Interviewer: What is the target, and where does the binder sit?

Designer: The target is bacterial translation initiation factor IF-3, from the Terrabacteria group. A 70-residue helical minibinder lies against an exposed strand and the neighbouring helix, a hydrophobic patch bordered by charged residues. The structures and binding effects here are plausible, but they are computed, not measured.

Interviewer: The target sequence is: MRSPSPRADQRPHQRGPRINEHIRIRHVRLIDENGEQIGITPTPIALEMARERGLDLVEIAPNSQPPVAKILDFGKFRYEQNRRKAENKRRQKAGTVKEVRFGPRTGDHDIQFKIKRLEKFLREGNKVKAWVRMRGRELAHPEVALRVLERVKASLEPHGVIERDITREQDGRVLSIIMAPQGKN

The starting binder is: SRAEEVLRALRELVPSGVVSEKIIEYGYRILRRRPSRGARILREIVKEIPDPEKRRRVREMLEEVIREYQ

Here is the predicted structure of the unmutated complex.
């Protein structure tokens, strides 16, 4: 029975930032343990500075030229990173908005299908945004787009609460409504 | 002093985009307090001099300075 595969690592041999001897590039932009920018430093020297302090050299920005490395306690760093990821996931989930686009002349069948999708998103705990983009001569007849969104609003009211009622956006080219799921007790 | 000559040569000959001046100064300060450690740091910095002839000359100057601190 093999262990579960790494979920966040896109490469099998890498599971987080490179540290210490695993930093194989010749030069880094070094930040010390107090947050002071030391500047471009040969990696062997940066390693020695970290070891002198009883800390780790951690490659915090591998895609910079040269990569950025910081002297820090890696155990503490990893703990804080994992905590932030968990918090961001909760916030992202709670703030997720599922968008569904309607046309001003969307047919009844298609409207009903999209409304059912919006209902499902609300039941799943997501905010929803229903929107209509108007182009060309459609801008002269916003009542057509409004009629679509009023129908969507009426159909969704049993399933959620209005967070932002029908509003014009993008220089009047878009009408939209945002609804939130009904409160969880 | 001879140590100051080496430091000046490193600042002149090591490209600024390769080793920051703070690291060059750090190496010199460590040499005064912990000679073997400072020597190791400064030897790494000398490796960054592009011109082989100037690199060799500065290495020789550095080794003379290191001997004074041992």

How do they meet?

Designer: In a binder loop, Ser20 hydrogen bonds to the target strand's backbone and Val19 rests on target Pro42. Binder helix 2 contributes Lys22, Ile23 and Tyr26. Helix 3 surrounds target Ile45 and offers arginines to target Glu48 and Glu52. This design is the first template, meaning the best so far, from which each variant is made.

Interviewer: What happens with valine in place of Lys22 in binder helix 2 and leucine in place of Ile41 in helix 3?

Designer: Computed binding goes down. Valine still touches target Ile38, but cannot make lysine's salt bridge to target Glu36 or its hydrogen bond to the Gln37 backbone. Leucine keeps isoleucine's partners, so the lost polar links are the likelier cause, though neither change is tested alone.

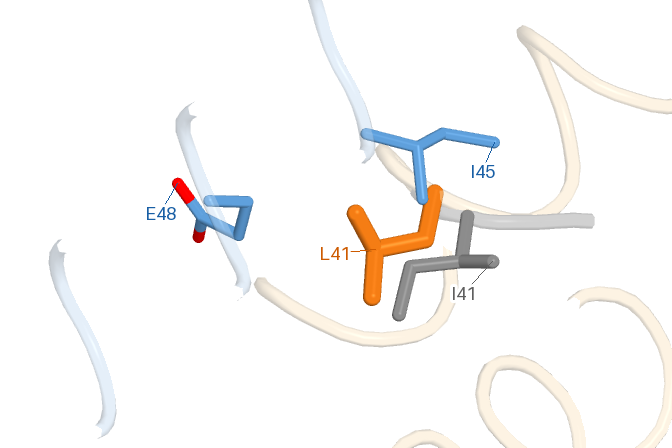
Leucine (orange, new) in place of binder Ile41 (gray, old), beside target Ile45 and Glu48 (blue). Dashes in these pictures mark polar contacts in a single prediction; the discussion ignores those that don't recur across predictions.

Interviewer: And lysine in place of Tyr26 in helix 2, with tyrosine in place of Arg40 in helix 3?

Designer: That pair lowers computed binding. Binder Tyr26's hydrogen bond to target Glu52 disappears, and the lysine sits near target Arg53, which probably repels it. Position 40 trades a salt bridge with target Glu48 for simple packing. New contacts with target Glu52 elsewhere apparently fail to compensate.

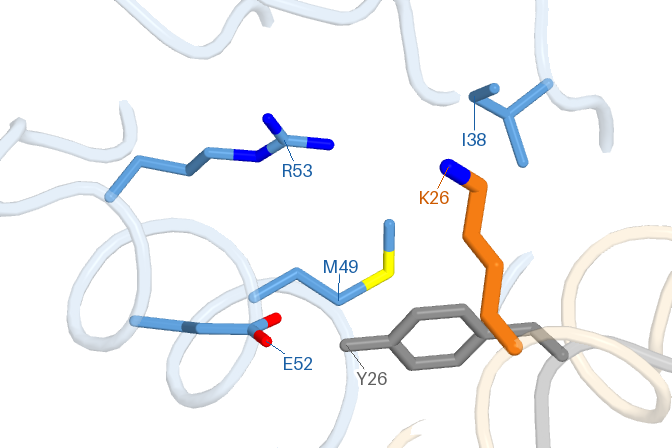
Lysine in place of binder Tyr26, with target Met49, Glu52 and Arg53.

Interviewer: What about tyrosine in place of Glu44 and valine in place of Ile45, both in binder helix 3?

Designer: Computed binding drops. Tyrosine lies against target Pro44 and Ile45, as the glutamate does, but the shorter valine hardly reaches target Ile45. Looser packing around that hydrophobic residue may be the cost.

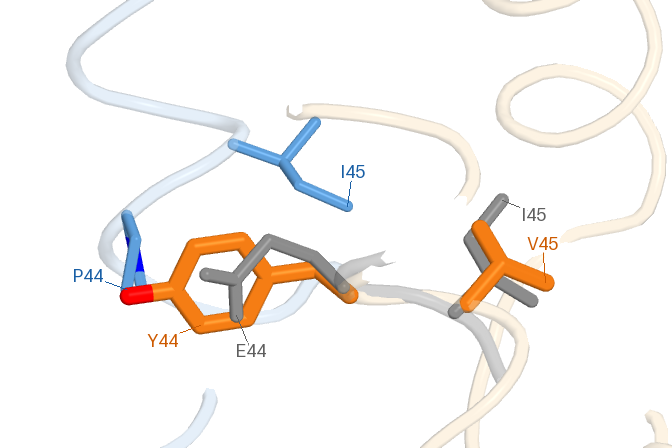
Tyrosine and valine in place of binder Glu44 and Ile45, with target Pro44 and Ile45.

Interviewer: Suppose the binder has glutamate in place of Ile23 in helix 2, plus leucine in place of Ile41.

Designer: Computed binding goes down sharply, and no reliable pose emerges. In the template, Ile23 nestles among target Ile38, Thr41, Ile45 and Met49. Burying a charge in such largely nonpolar surroundings is probably expensive.

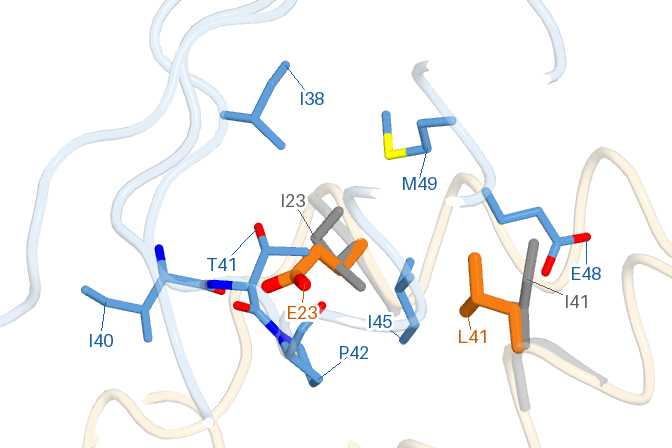
Glutamate and leucine in place of binder Ile23 and Ile41, overlaid on the template's pose near target Ile38, Thr41, Ile45 and Met49.

Interviewer: How about threonine in place of Ile23, with glycine in place of Ala39 in helix 3?

Designer: Computed binding goes up. Threonine gives up isoleucine's contacts with target Ile38 and Met49, but still meets Thr41 and Ile45 and adds a hydrogen bond to Thr41. Branched like isoleucine, yet bearing a hydroxyl, it seems to suit this partly polar spot. Position 39 has no lasting target contact either way, though the glycine could matter indirectly. Both changes enter the template.

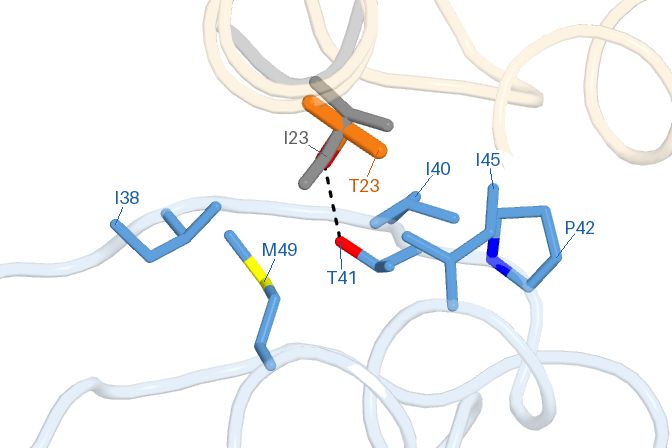
Threonine in place of binder Ile23, with target Ile38, Thr41, Ile45 and Met49.

Interviewer: On that template, what of histidine in place of Tyr26 and tryptophan in place of Arg34, in the loop before helix 3?

Designer: There is a large fall in computed binding. Histidine stays against target Met49 without tyrosine's hydrogen bond to Glu52. Binder Arg34 forms a salt bridge with that same glutamate in this template, whereas tryptophan finds no stable partner. Losing both links together may explain the fall.

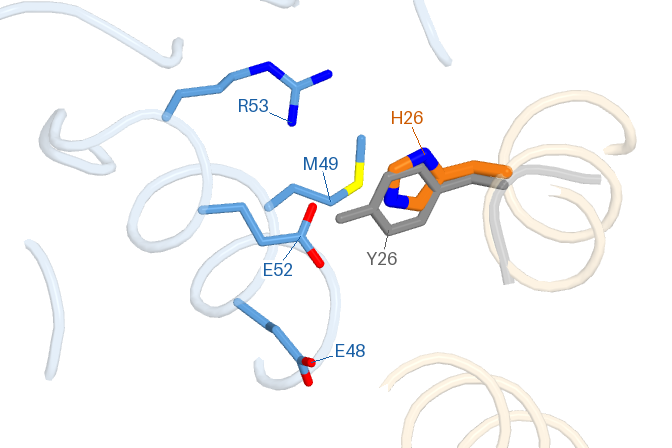
Histidine in place of binder Tyr26, with target Met49 and Glu52.

Interviewer: And asparagine in place of Tyr26, with tyrosine in place of Arg34?

Designer: Computed binding holds about level. Both original links to target Glu52 vanish again, but asparagine touches target Met49 and hydrogen bonds to Arg53. Meanwhile, binder Tyr34 and Ile30 lean on target Glu52, and binder Arg29 forms a salt bridge with it. These replacements may offset the losses, which include some packing on target Ile45. The template stays as it is.

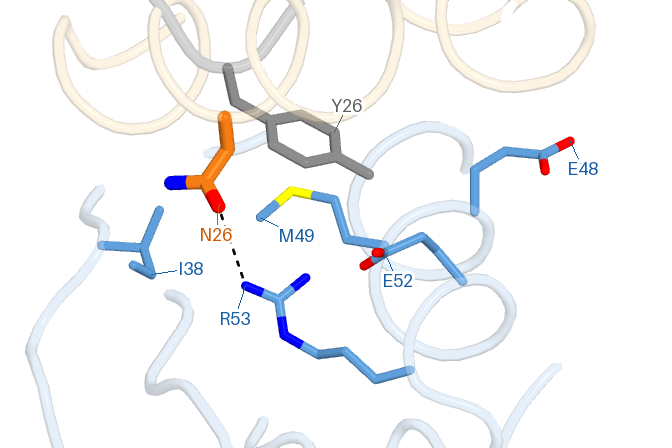
Asparagine in place of binder Tyr26, with target Met49, Glu52 and Arg53.

Interviewer: What does methionine in place of Val19, in the loop before helix 2, do alongside phenylalanine in place of Tyr26?

Designer: It sends computed binding far down. Methionine keeps valine's contact with target Pro42. Phenylalanine packs against target Glu48, Met49 and Glu52, but has no hydroxyl for the hydrogen bond. Binder Lys22's bond to the target backbone and Arg40's salt bridge also go, suggesting that extra packing is a poor exchange for these polar links.

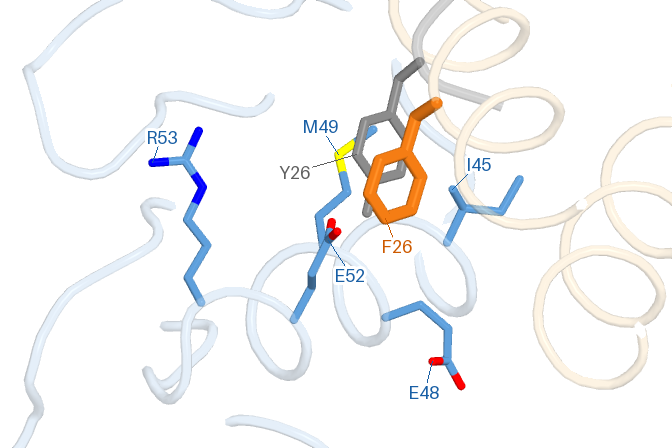
Phenylalanine in place of binder Tyr26, with target Glu48, Met49 and Glu52.

Interviewer: Take glutamine in place of Tyr26 and tryptophan in place of the binder's Ile45.

Designer: Computed binding falls steeply. The pose is too uncertain to read new contacts. Tryptophan may be too bulky where the binder's isoleucine meets target Ile45, and glutamine may not reproduce tyrosine's hold on target Met49 and Glu52.

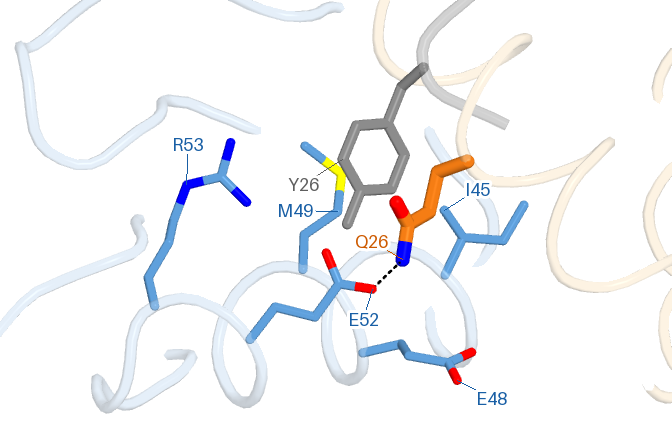
Glutamine in place of binder Tyr26, with target Ile45, Met49 and Glu52.

Interviewer: What follows from leucine in place of Gly17 in the loop and tyrosine in place of Glu48 in binder helix 3?

Designer: Computed binding goes down. In the template, binder Glu48 makes a salt bridge with target Arg26 and a hydrogen bond to His27. Tyrosine loses both and rests on target Pro42, which plausibly accounts for the decline. Glycine only grazes target Ile40, and leucine gains no steady contact.

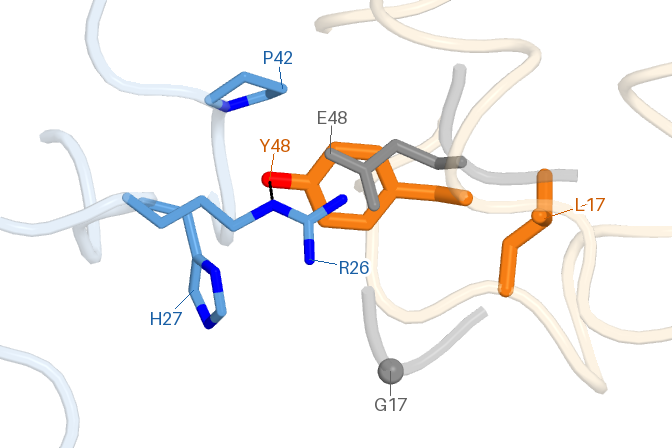
Tyrosine and leucine in place of binder Glu48 and Gly17, with target Arg26, His27 and Pro42.

Interviewer: And tyrosine in place of Arg37 with lysine in place of Glu48, both in binder helix 3?

Designer: Down goes computed binding, by a wide margin, with no dependable pose. The changes remove the binder's side of two salt bridges, to target Glu48 and Arg26. Lysine would also bring a positive charge toward that arginine, a likely mismatch.

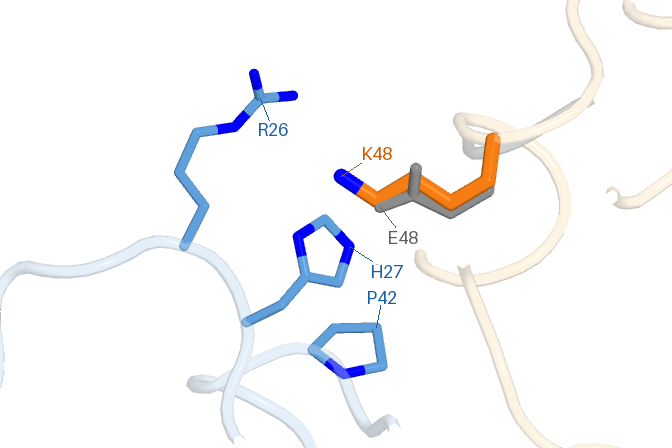
Lysine in place of binder Glu48, with target Arg26, His27 and Pro42.

Interviewer: How does the binder fare with alanine in place of Tyr26 and glutamine in place of Arg40?

Designer: Computed binding is much lower, and the binder cannot be placed with confidence. Alanine lacks tyrosine's reach toward target Met49 and Glu52, while neutral glutamine cannot form a salt bridge with target Glu48. Together they probably loosen the hold on the target helix.

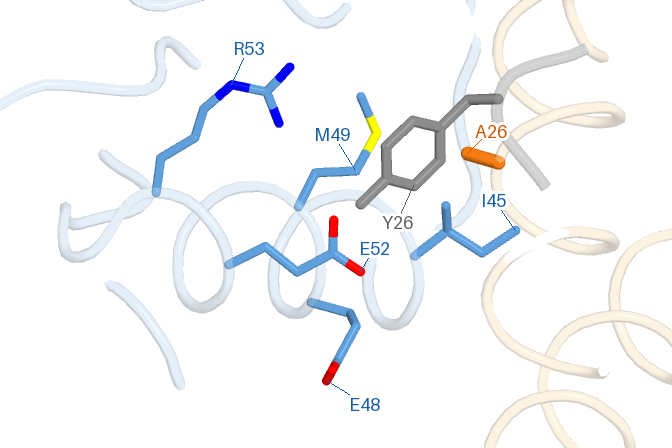
Alanine in place of binder Tyr26, with target Glu48, Met49 and Glu52.

Interviewer: What about alanine in place of Lys22 and histidine in place of Arg34?

Designer: Computed binding declines. Alanine loses lysine's links to target Glu36 and Gln37 and only brushes Ile38, while histidine drops the salt bridge to target Glu52. This echoes the variant with valine at position 22, suggesting that lysine's reach and charge are useful.

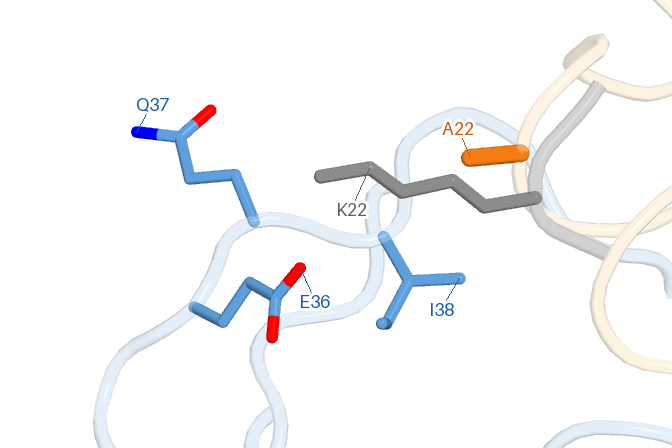
Alanine in place of binder Lys22, with target Glu36, Gln37 and Ile38.

Interviewer: Consider alanine in place of Val19 and glutamine in place of the binder's Glu48.

Designer: Computed binding goes down a long way. Alanine still touches target Pro42, though with less surface to offer. Glutamine keeps the hydrogen bond to target His27 but loses the salt bridge to Arg26. That points to a role for the negative charge, although the smaller loop residue may share responsibility.

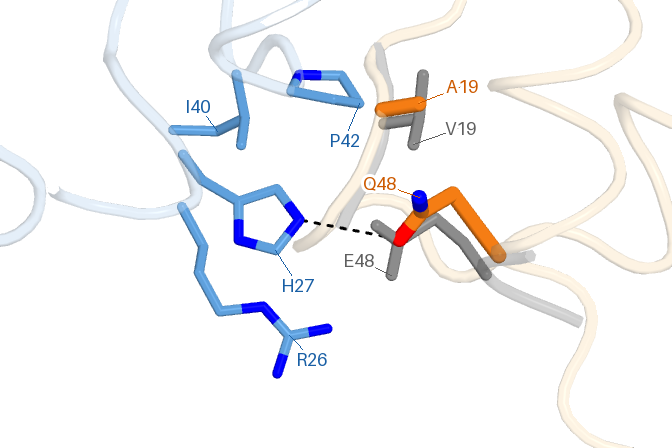
Glutamine and alanine in place of binder Glu48 and Val19, with target Arg26, His27 and Pro42.

Interviewer: And leucine in place of both Val18, in the loop, and Thr23?

Designer: The drop in computed binding is large. Position 18 swaps packing against target His27 for a backbone hydrogen bond. Binder Leu23 reaches target Ile38 but cannot hydrogen bond to Thr41, and binder Ile41 and Glu44 lose contacts with the target helix. Leucine's different shape may nudge helix 3 away.

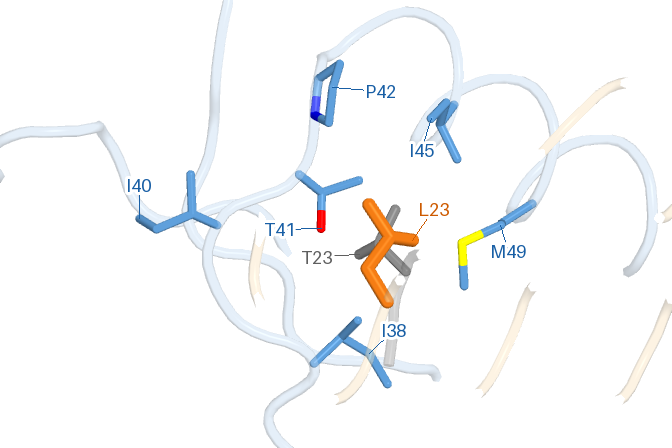
Leucine in place of binder Thr23, with target Ile38, Thr41 and Ile45.

Interviewer: What happens with glutamate in place of Arg34 and valine in place of Ile66, in helix 4?

Designer: Computed binding rises, and this variant becomes the template. Neither new residue makes steady contact with the target, and the salt bridges from binder Arg34 and Arg40 are lost. However, binder Arg37 now pairs with target Glu52, and Tyr26 gains packing against target Ile45. The interface may settle differently, but the contacts do not clearly explain the gain or show which change causes it.

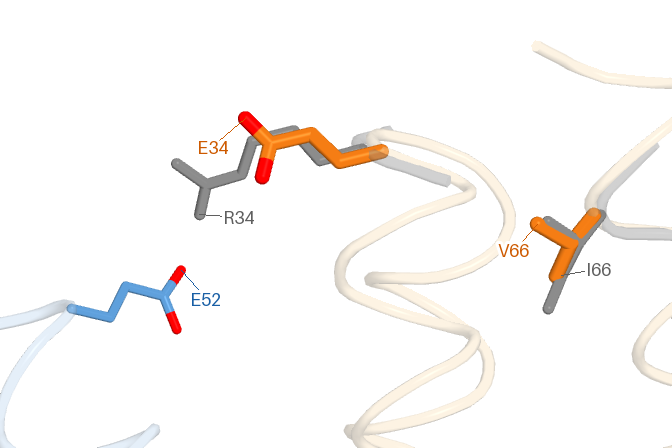
Glutamate and valine in place of binder Arg34 and Ile66, with target Glu52.

Interviewer: Which design comes out best overall?

Designer: That one, carrying Thr23, Glu34, Gly39 and Val66. Its computed binding is far above the starting design's, and its interface is predicted with confidence. Its sequence is: SRAEEVLRALRELVPSGVVSEKTIEYGYRILRREPSRGGRILREIVKEIPDPEKRRRVREMLEEVVREYQ

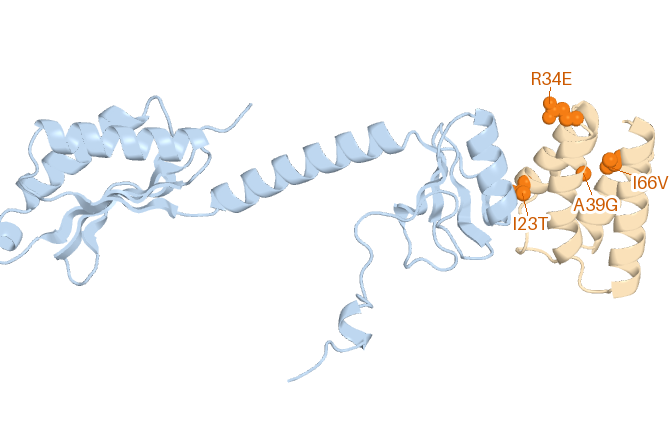
The whole final complex, with the target pale blue, the binder pale orange and side chains that differ from the start as orange spheres.

Interviewer: So what does this target want from a binder?

Designer: The changes come in pairs, so lessons about single positions are inferences. Along the target strand, the predictions favor binder Ser20 bonding to the backbone, Val19 covering target Pro42, and a long, positive Lys22. At the centre they favor a small, uncharged Thr23 that hydrogen bonds to target Thr41, with binder Ile41 and Ile45 enclosing target Ile45.

Along the target helix, they favor a residue at binder position 26 that both packs and hydrogen bonds. Tyrosine does so, and asparagine, accompanied by Tyr34, is the only substitute tried that breaks even. At the edges they favor complementary charges: binder Arg37 facing target Glu48 and Glu52, and binder Glu48 facing target Arg26 and His27. The salt bridge from binder Arg34 appears dispensable.

The predictions disfavor variants with glutamate or leucine at binder position 23, a smaller or much bulkier residue at 45, a short nonpolar one at 22, or no negative charge at 48.